Biochemist: The target is a HicB-like antitoxin domain-containing protein from Lawsonella.

Target sequence: MHTINPIVTHGEQYWIVYVPEIGQYTQAKSMDDVAEQARDLAAVWLDIPMDDVEVGEVVTKPFSRVK

Starting minibinder: GLSIAEQVKELLKELDELLSKKEFKSDEEKKKAYKEAVNKILEVMKKDPELAKSILGESYKPLAEILKTDPEKAARLMSHEAGAGIDAYFAKLQ

Predicted starting complex, target first:
Amino acid sequence: MHTINPIVTHGEQYWIVYVPEIGQYTQAKSMDDVAEQARDLAAVWLDIPMDDVEVGEVVTKPFSRVK
Amino acid sequence: GLSIAEQVKELLKELDELLSKKEFKSDEEKKKAYKEAVNKILEVMKKDPELAKSILGESYKPLAEILKTDPEKAARLMSHEAGAGIDAYFAKLQ
């Protein structure tokens, strides 16, 4: 079981979702979709089933994806 | 015409439609379609390296390497990473 704790901020049209446990980003159309998008990202990044990824705490705070 | 960033955004929409497709004629056709879609995005990004860095950051090289052996994984990661990056890019232009 892999637990992830996504950190979110709003982009132009989507929520920008950072998953610090794997250092990768995704996006979600709504806050309702954040957990599933983050699980999918972690599953594909780690090559594991989505069922093996658990979403813990989702925290909203400012961060920059673009360097 | 379209800026490089706008071209990437449009190609990502096409990639997302491809990823939502339920049926392909074969696994080989699926892999080919994913590889073509990801390559189009990577090739456009080569035209603007600063944009590529802004959208993908350090993920550009790993994605190009993954594409060689696992086109579906590369396509899914491109949708996640570049989708987030392009939206963040346009948010900063606002």

Structural biologist: Every structure and effect here is predicted, and none rests on a binding measurement.

Biochemist: What do E81D and F90R do to the binder?

Structural biologist: Glu81 contacts target Gln24, Tyr25 and Arg65, while Phe90 lies against target Glu12. Predicted binding is greatly reduced, so the start remains our baseline. Arg90 forms a salt bridge with Glu12, but Asp81 keeps only a hydrogen bond to Tyr25's backbone, probably lacking reach.

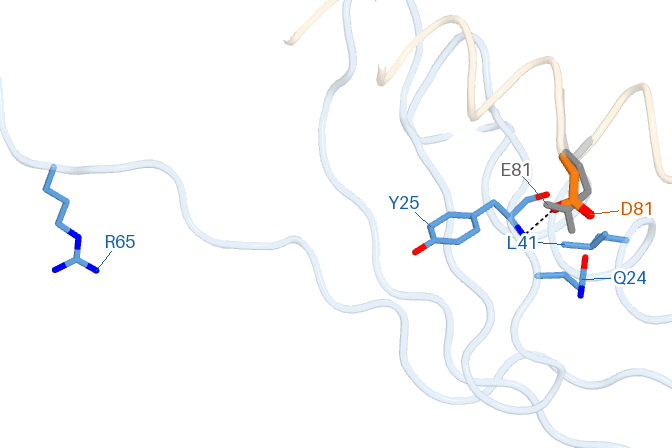
E81D near target Gln24, Tyr25 and Arg65, with the old side chain gray, the new orange and target residues blue. These views use one predicted model apiece and draw its polar contacts as dashes; the description keeps to bonds found in a majority of the models.

Biochemist: And G85W with A91M?

Structural biologist: Gly85 grazes target Arg65, and Ala91 meets target Gly11 and Glu12. The modelled interface deteriorates sharply. Trp85 reaches target Ile16, Tyr25, Phe63 and Arg65, but Met91 loses Gly11 and other contacts disappear, suggesting that added bulk disturbs the fit.

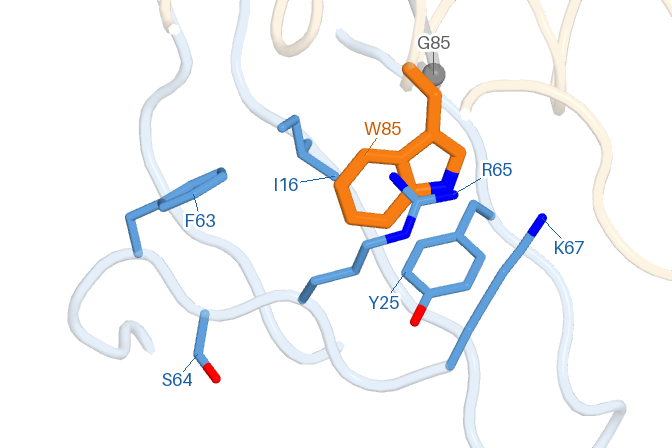
G85W beside target Ile16, Tyr25, Phe63 and Arg65.

Biochemist: What about I55W and H80L?

Structural biologist: Ile55's backbone hydrogen-bonds to target Arg65; His80 hydrogen-bonds to target Thr26 and Asp40 and touches Leu41. Predicted affinity is much lower. Trp55 has no stable contact, and Leu80 still packs but loses the Asp40 bond, a plausible cost of removing polarity.

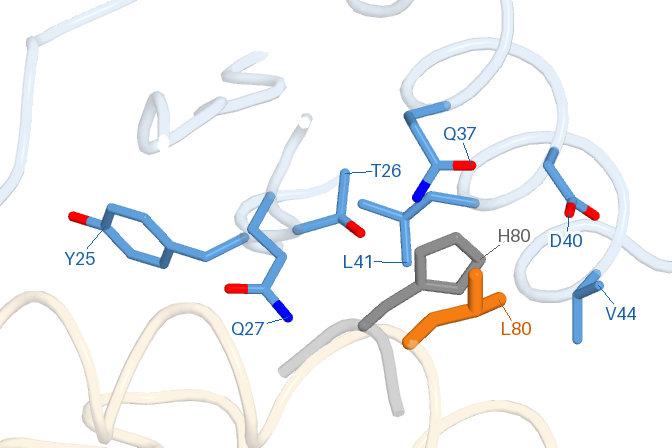
H80L among target Thr26, Asp40 and Leu41.

Biochemist: How does H80A with F90R fare?

Structural biologist: It replaces the rings lying against target Asp40 and Glu12, respectively, and comes out far behind in the prediction. No reliable binding arrangement emerges, so I can only suspect that losing histidine's bonds and packing matters.

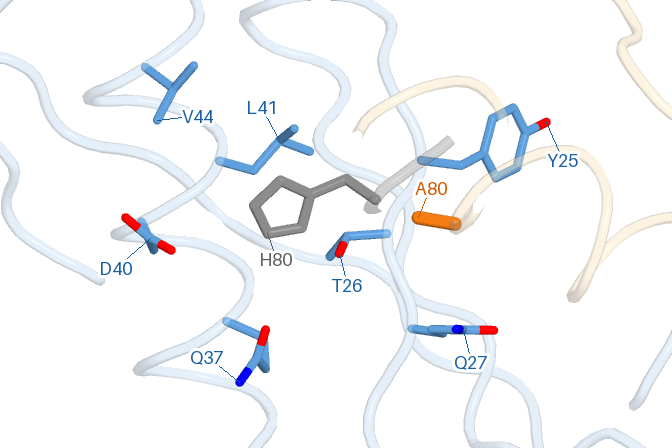
H80A with target Thr26, Asp40 and Leu41.

Biochemist: What happens with G83H and Q94Y?

Structural biologist: Gly83 skims target Gln27, and Gln94 hydrogen-bonds to target Glu12. Predicted binding is essentially unchanged, and the baseline stays. His83 engages Gln27 while Tyr94 leaves Glu12, so gains and losses may cancel.

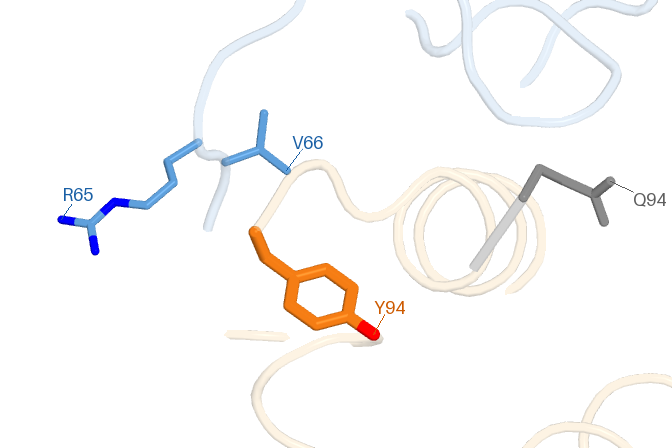
Q94Y near target Arg65 and Val66, with the old binder overlaid on the new pose.

Biochemist: And K73Q with L77Y?

Structural biologist: Lys73 forms a salt bridge with target Asp47, and Leu77 rests on target Val44 and Trp45. Predicted affinity is far lower. The binder's placement is uncertain; lost charge pairing or an oversized ring could be responsible.

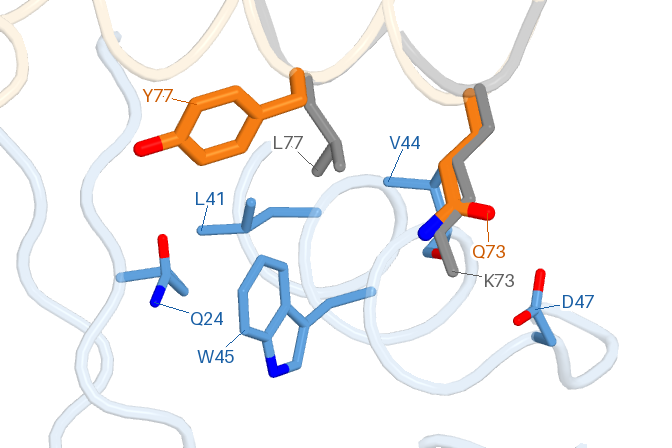
K73Q and L77Y overlaid on the earlier pose, near target Val44, Trp45 and Asp47.

Biochemist: What of K9R and K53H?

Structural biologist: Lys9, in the binder's first helix, pairs with target Glu12; Lys53 has no lasting target contact. Predicted binding is improved, making this variant the baseline. Arg9 keeps the salt bridge and His53 remains unengaged, so the contacts don't explain the gain.

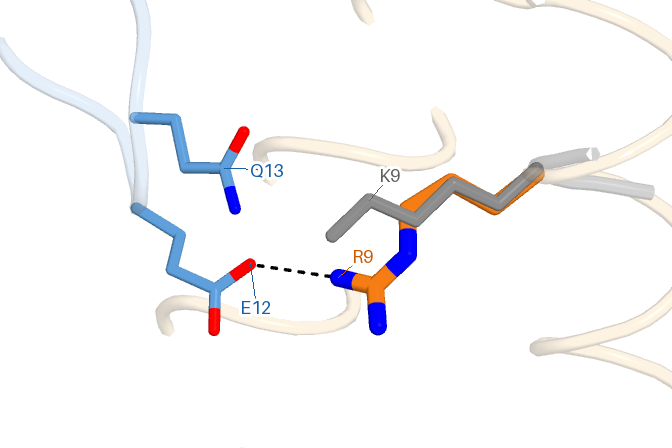
K9R beside target Glu12 and Gln13.

Biochemist: Suppose we add S59N and P62E?

Structural biologist: In the binder's fourth helix, Ser59 hydrogen-bonds to target Gln24, while Pro62 has no regular target partner. The modelled interface improves, and both mutations carry forward. Asn59 keeps the bond and Glu62 lies against target Trp45, which may help by widening the interface.

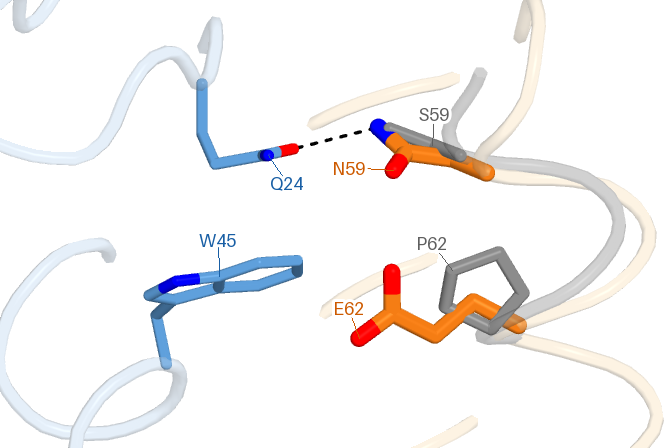
S59N and P62E with target Gln24 and Trp45.

Biochemist: How about L77I and D87N?

Structural biologist: Leu77 covers target Val44 and Trp45; Asp87 hydrogen-bonds to the target's backbone at Glu12, Gln13 and Tyr14. This variant falls far behind in the prediction. Ile77 keeps its partners, but Asn87 trades those loop bonds for one to target Gln27. A carboxylate probably suits the loop's backbone NH groups better.

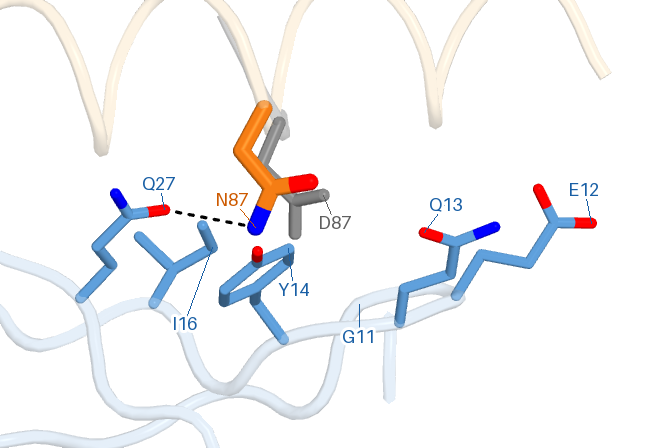
D87N beside target Glu12, Gln13, Tyr14 and Gln27.

Biochemist: And E81D paired with A88I?

Structural biologist: Glu81 touches target Gln24 and bonds to Tyr25's backbone; Ala88 only brushes target Ile16, Phe63 and Arg65. Predicted binding is reduced. Ile88 settles against Ile16, but Asp81 scarcely reaches its partners, again suggesting it is too short.

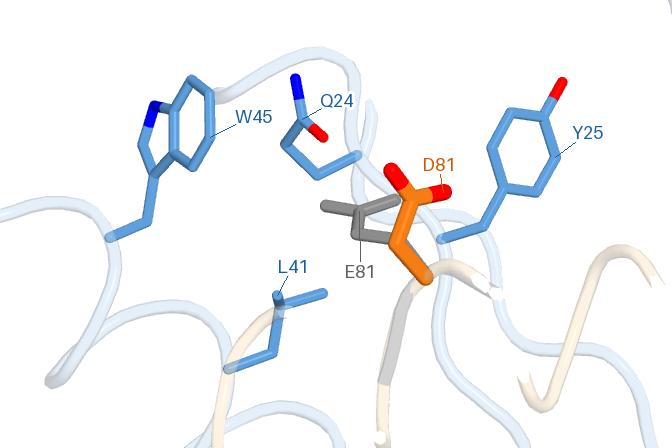
E81D near target Gln24 and Tyr25.

Biochemist: What do I55V and E81I give?

Structural biologist: Ile55 now lacks a consistent target contact, and Glu81 meets target Gln24 and Tyr25. Predicted affinity is higher, so both join the baseline. Val55 stays unengaged, while Ile81 contacts Gln24 without the Tyr25 bond. Nonpolar bulk may suit this spot near target Leu41 and Trp45, though neither mutation is tested alone.

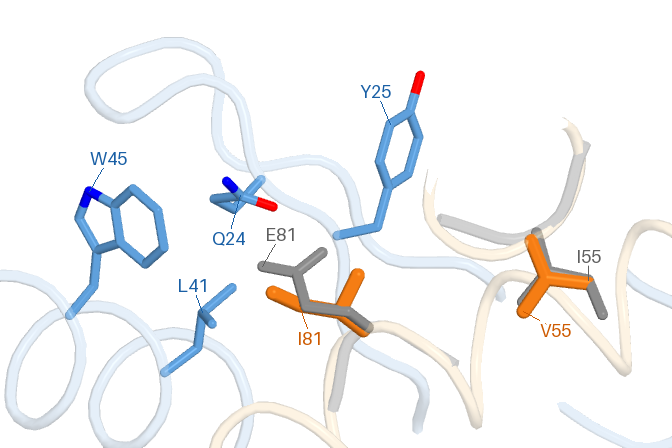
E81I and I55V, with target Gln24, Tyr25, Leu41 and Trp45.

Biochemist: And K73R with A91E?

Structural biologist: Lys73 contacts target Val44 and Asp47; Ala91 meets target Gly11 and Glu12. The prediction comes out about level, and neither is kept. Arg73 swaps the salt bridge for hydrogen bonds to the target's backbone at Val44 and Trp45, perhaps an even trade. Glu91 packs as alanine does.

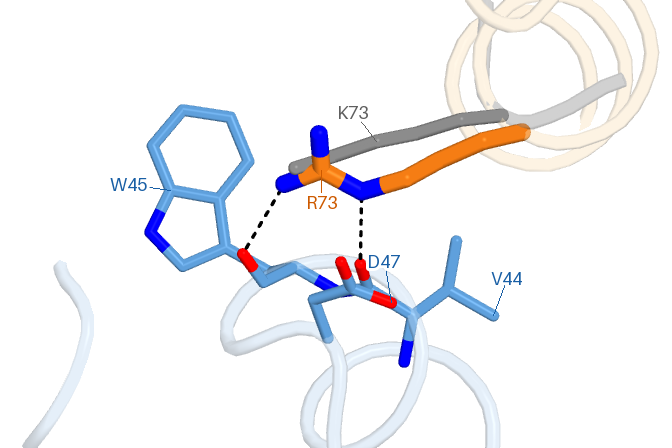
K73R beside target Val44, Trp45 and Asp47.

Biochemist: What about N59S with D87N?

Structural biologist: Asn59 bonds to target Gln24, and Asp87 grips the target's Glu12 loop. The modelled interface deteriorates badly. Ser59 keeps its bond, whereas Asn87 again loses the backbone bonds, strengthening the case for aspartate.

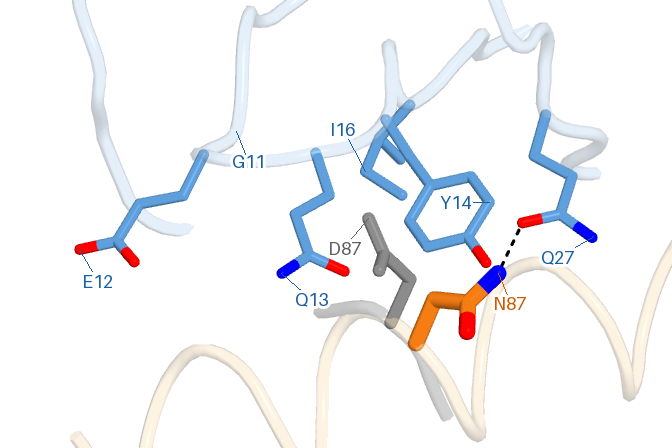
D87N with target Glu12, Gln13, Tyr14 and Gln27.

Biochemist: How do H80M and I81T compare?

Structural biologist: His80 bonds to target Thr26 and Asp40, while Ile81 leans on target Gln24. The variant comes out behind in the prediction. Met80 packs without those hydrogen bonds and the smaller Thr81 makes only glancing contact; either could account for it.

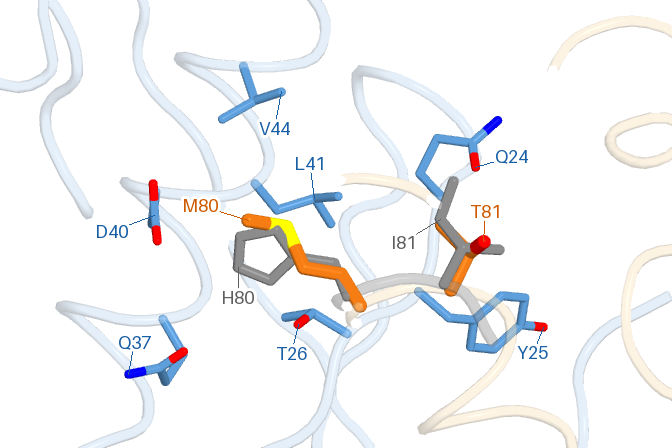
H80M and I81T near target Gln24, Thr26 and Asp40.

Biochemist: And K40E with R76K?

Structural biologist: Binder Lys40 has no persistent target contact; Arg76 pairs with target Asp40 and touches Val44. Predicted binding is about the same, so the baseline holds. Glu40 finds no partner and Lys76 retains only Val44, suggesting that this salt bridge is dispensable.

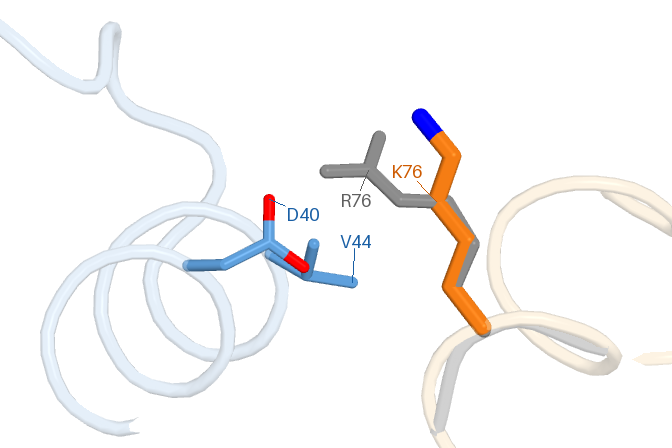
R76K beside target Asp40 and Val44.

Biochemist: What follows from A84K and Q94N?

Structural biologist: Ala84 nestles against target Ile16, Tyr25, Thr26 and Gln27; Gln94 bonds to target Glu12 and Arg65. Predicted affinity is much lower. Lys84 keeps those neighbours, but Asn94 disengages and binder Asp87 loses part of its loop grip, possibly because lysine displaces the helix.

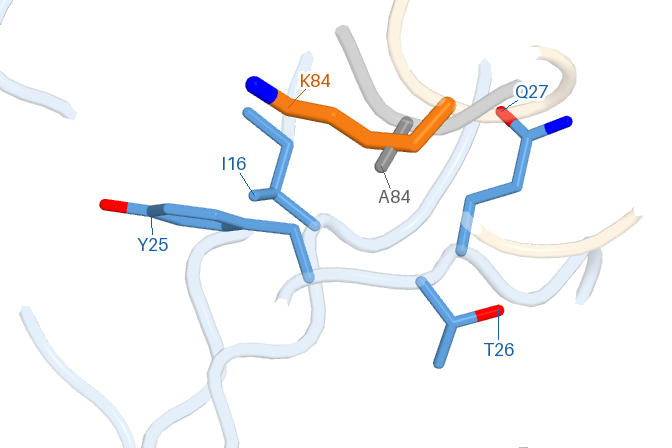
A84K among target Ile16, Tyr25, Thr26 and Gln27.

Biochemist: And L77F with H80Q?

Structural biologist: Leu77 sits on target Val44 and Trp45, and His80 links target Thr26 and Asp40. Predicted binding is severely reduced. With no dependable pose, crowding at 77 and altered bonding at 80 are only guesses.

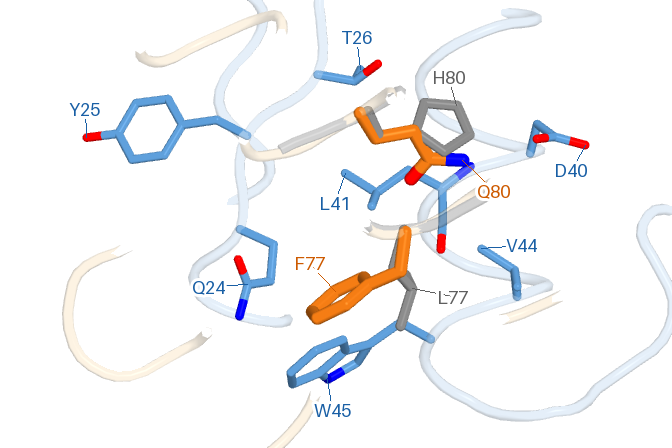
H80Q and L77F overlaid on the earlier pose, near target Thr26, Asp40 and Trp45.

Biochemist: What about D87L and F90N?

Structural biologist: Asp87 and Phe90 both engage the target's Glu12 loop. The modelled interface deteriorates greatly. Leu87 contacts target Tyr14 and Gln27, while Asn90 loses touch. Leucine's side chain cannot accept the loop's hydrogen bonds, which likely contributes.

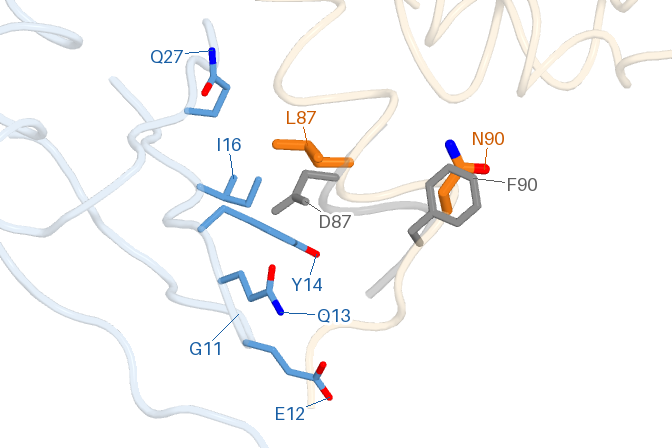
D87L and F90N near target Glu12, Tyr14 and Gln27.

Biochemist: And S79N with A84V?

Structural biologist: Ser79 hardly reaches target Gln27, while Ala84 fits against the target's strands. This lands far behind in the prediction. Asn79 makes no stable contact, Val84 loses target Ile16, and binder Asp87 again partly releases the loop. Room at 84 appears limited.

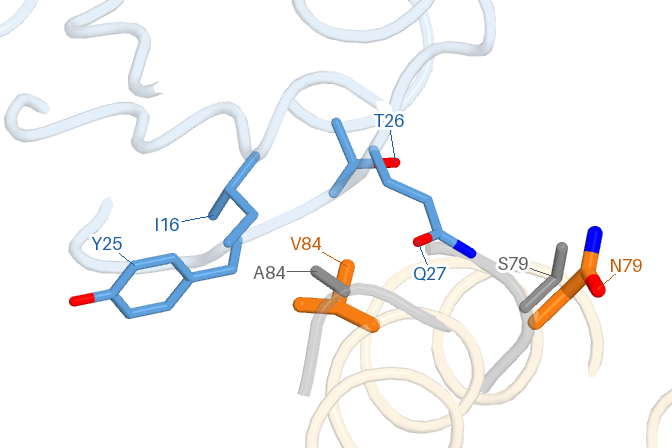
A84V and S79N with target Ile16, Tyr25, Thr26 and Gln27.

Biochemist: Which design is best overall?

Structural biologist: The one carrying K9R, K53H, I55V, S59N, P62E and E81I. It comes out far ahead of the start in the prediction, with a confidently modelled interface.

Final sequence: GLSIAEQVRELLKELDELLSKKEFKSDEEKKKAYKEAVNKILEVMKKDPELAHSVLGENYKELAEILKTDPEKAARLMSHIAGAGIDAYFAKLQ

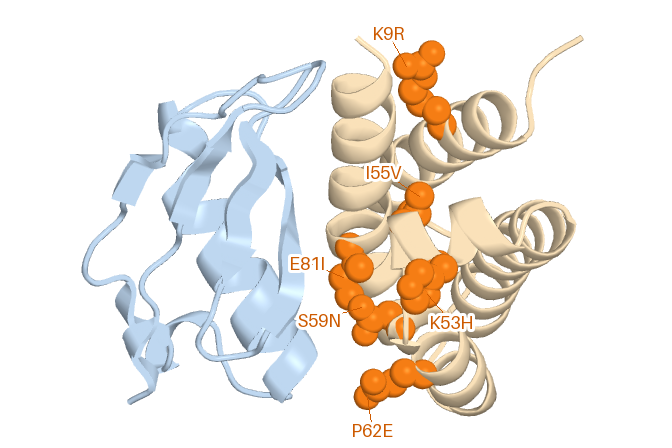
The final complex, with the target pale blue, the binder pale orange and side chains differing from the start as orange spheres.

Biochemist: So what does this target want from a binder?

Structural biologist: The predictions favor an interface carried by the binder's fifth helix: aspartate at 87 for the target's loop backbone, histidine at 80 for target Thr26 and Asp40, a small alanine at 84 against the strands, and aliphatic side chains at 77 and 81. Around that core, they favor Arg9, Asn59 and Glu62 facing target Glu12, Gln24 and Trp45, respectively, and tolerate either lysine or arginine at 73 and 76. Because mutations come in pairs, individual preferences remain inferences. The predictions argue against bulk at 84 or 85, aromatic rings at 77, short polar side chains at 81, and replacing His80 or Asp87.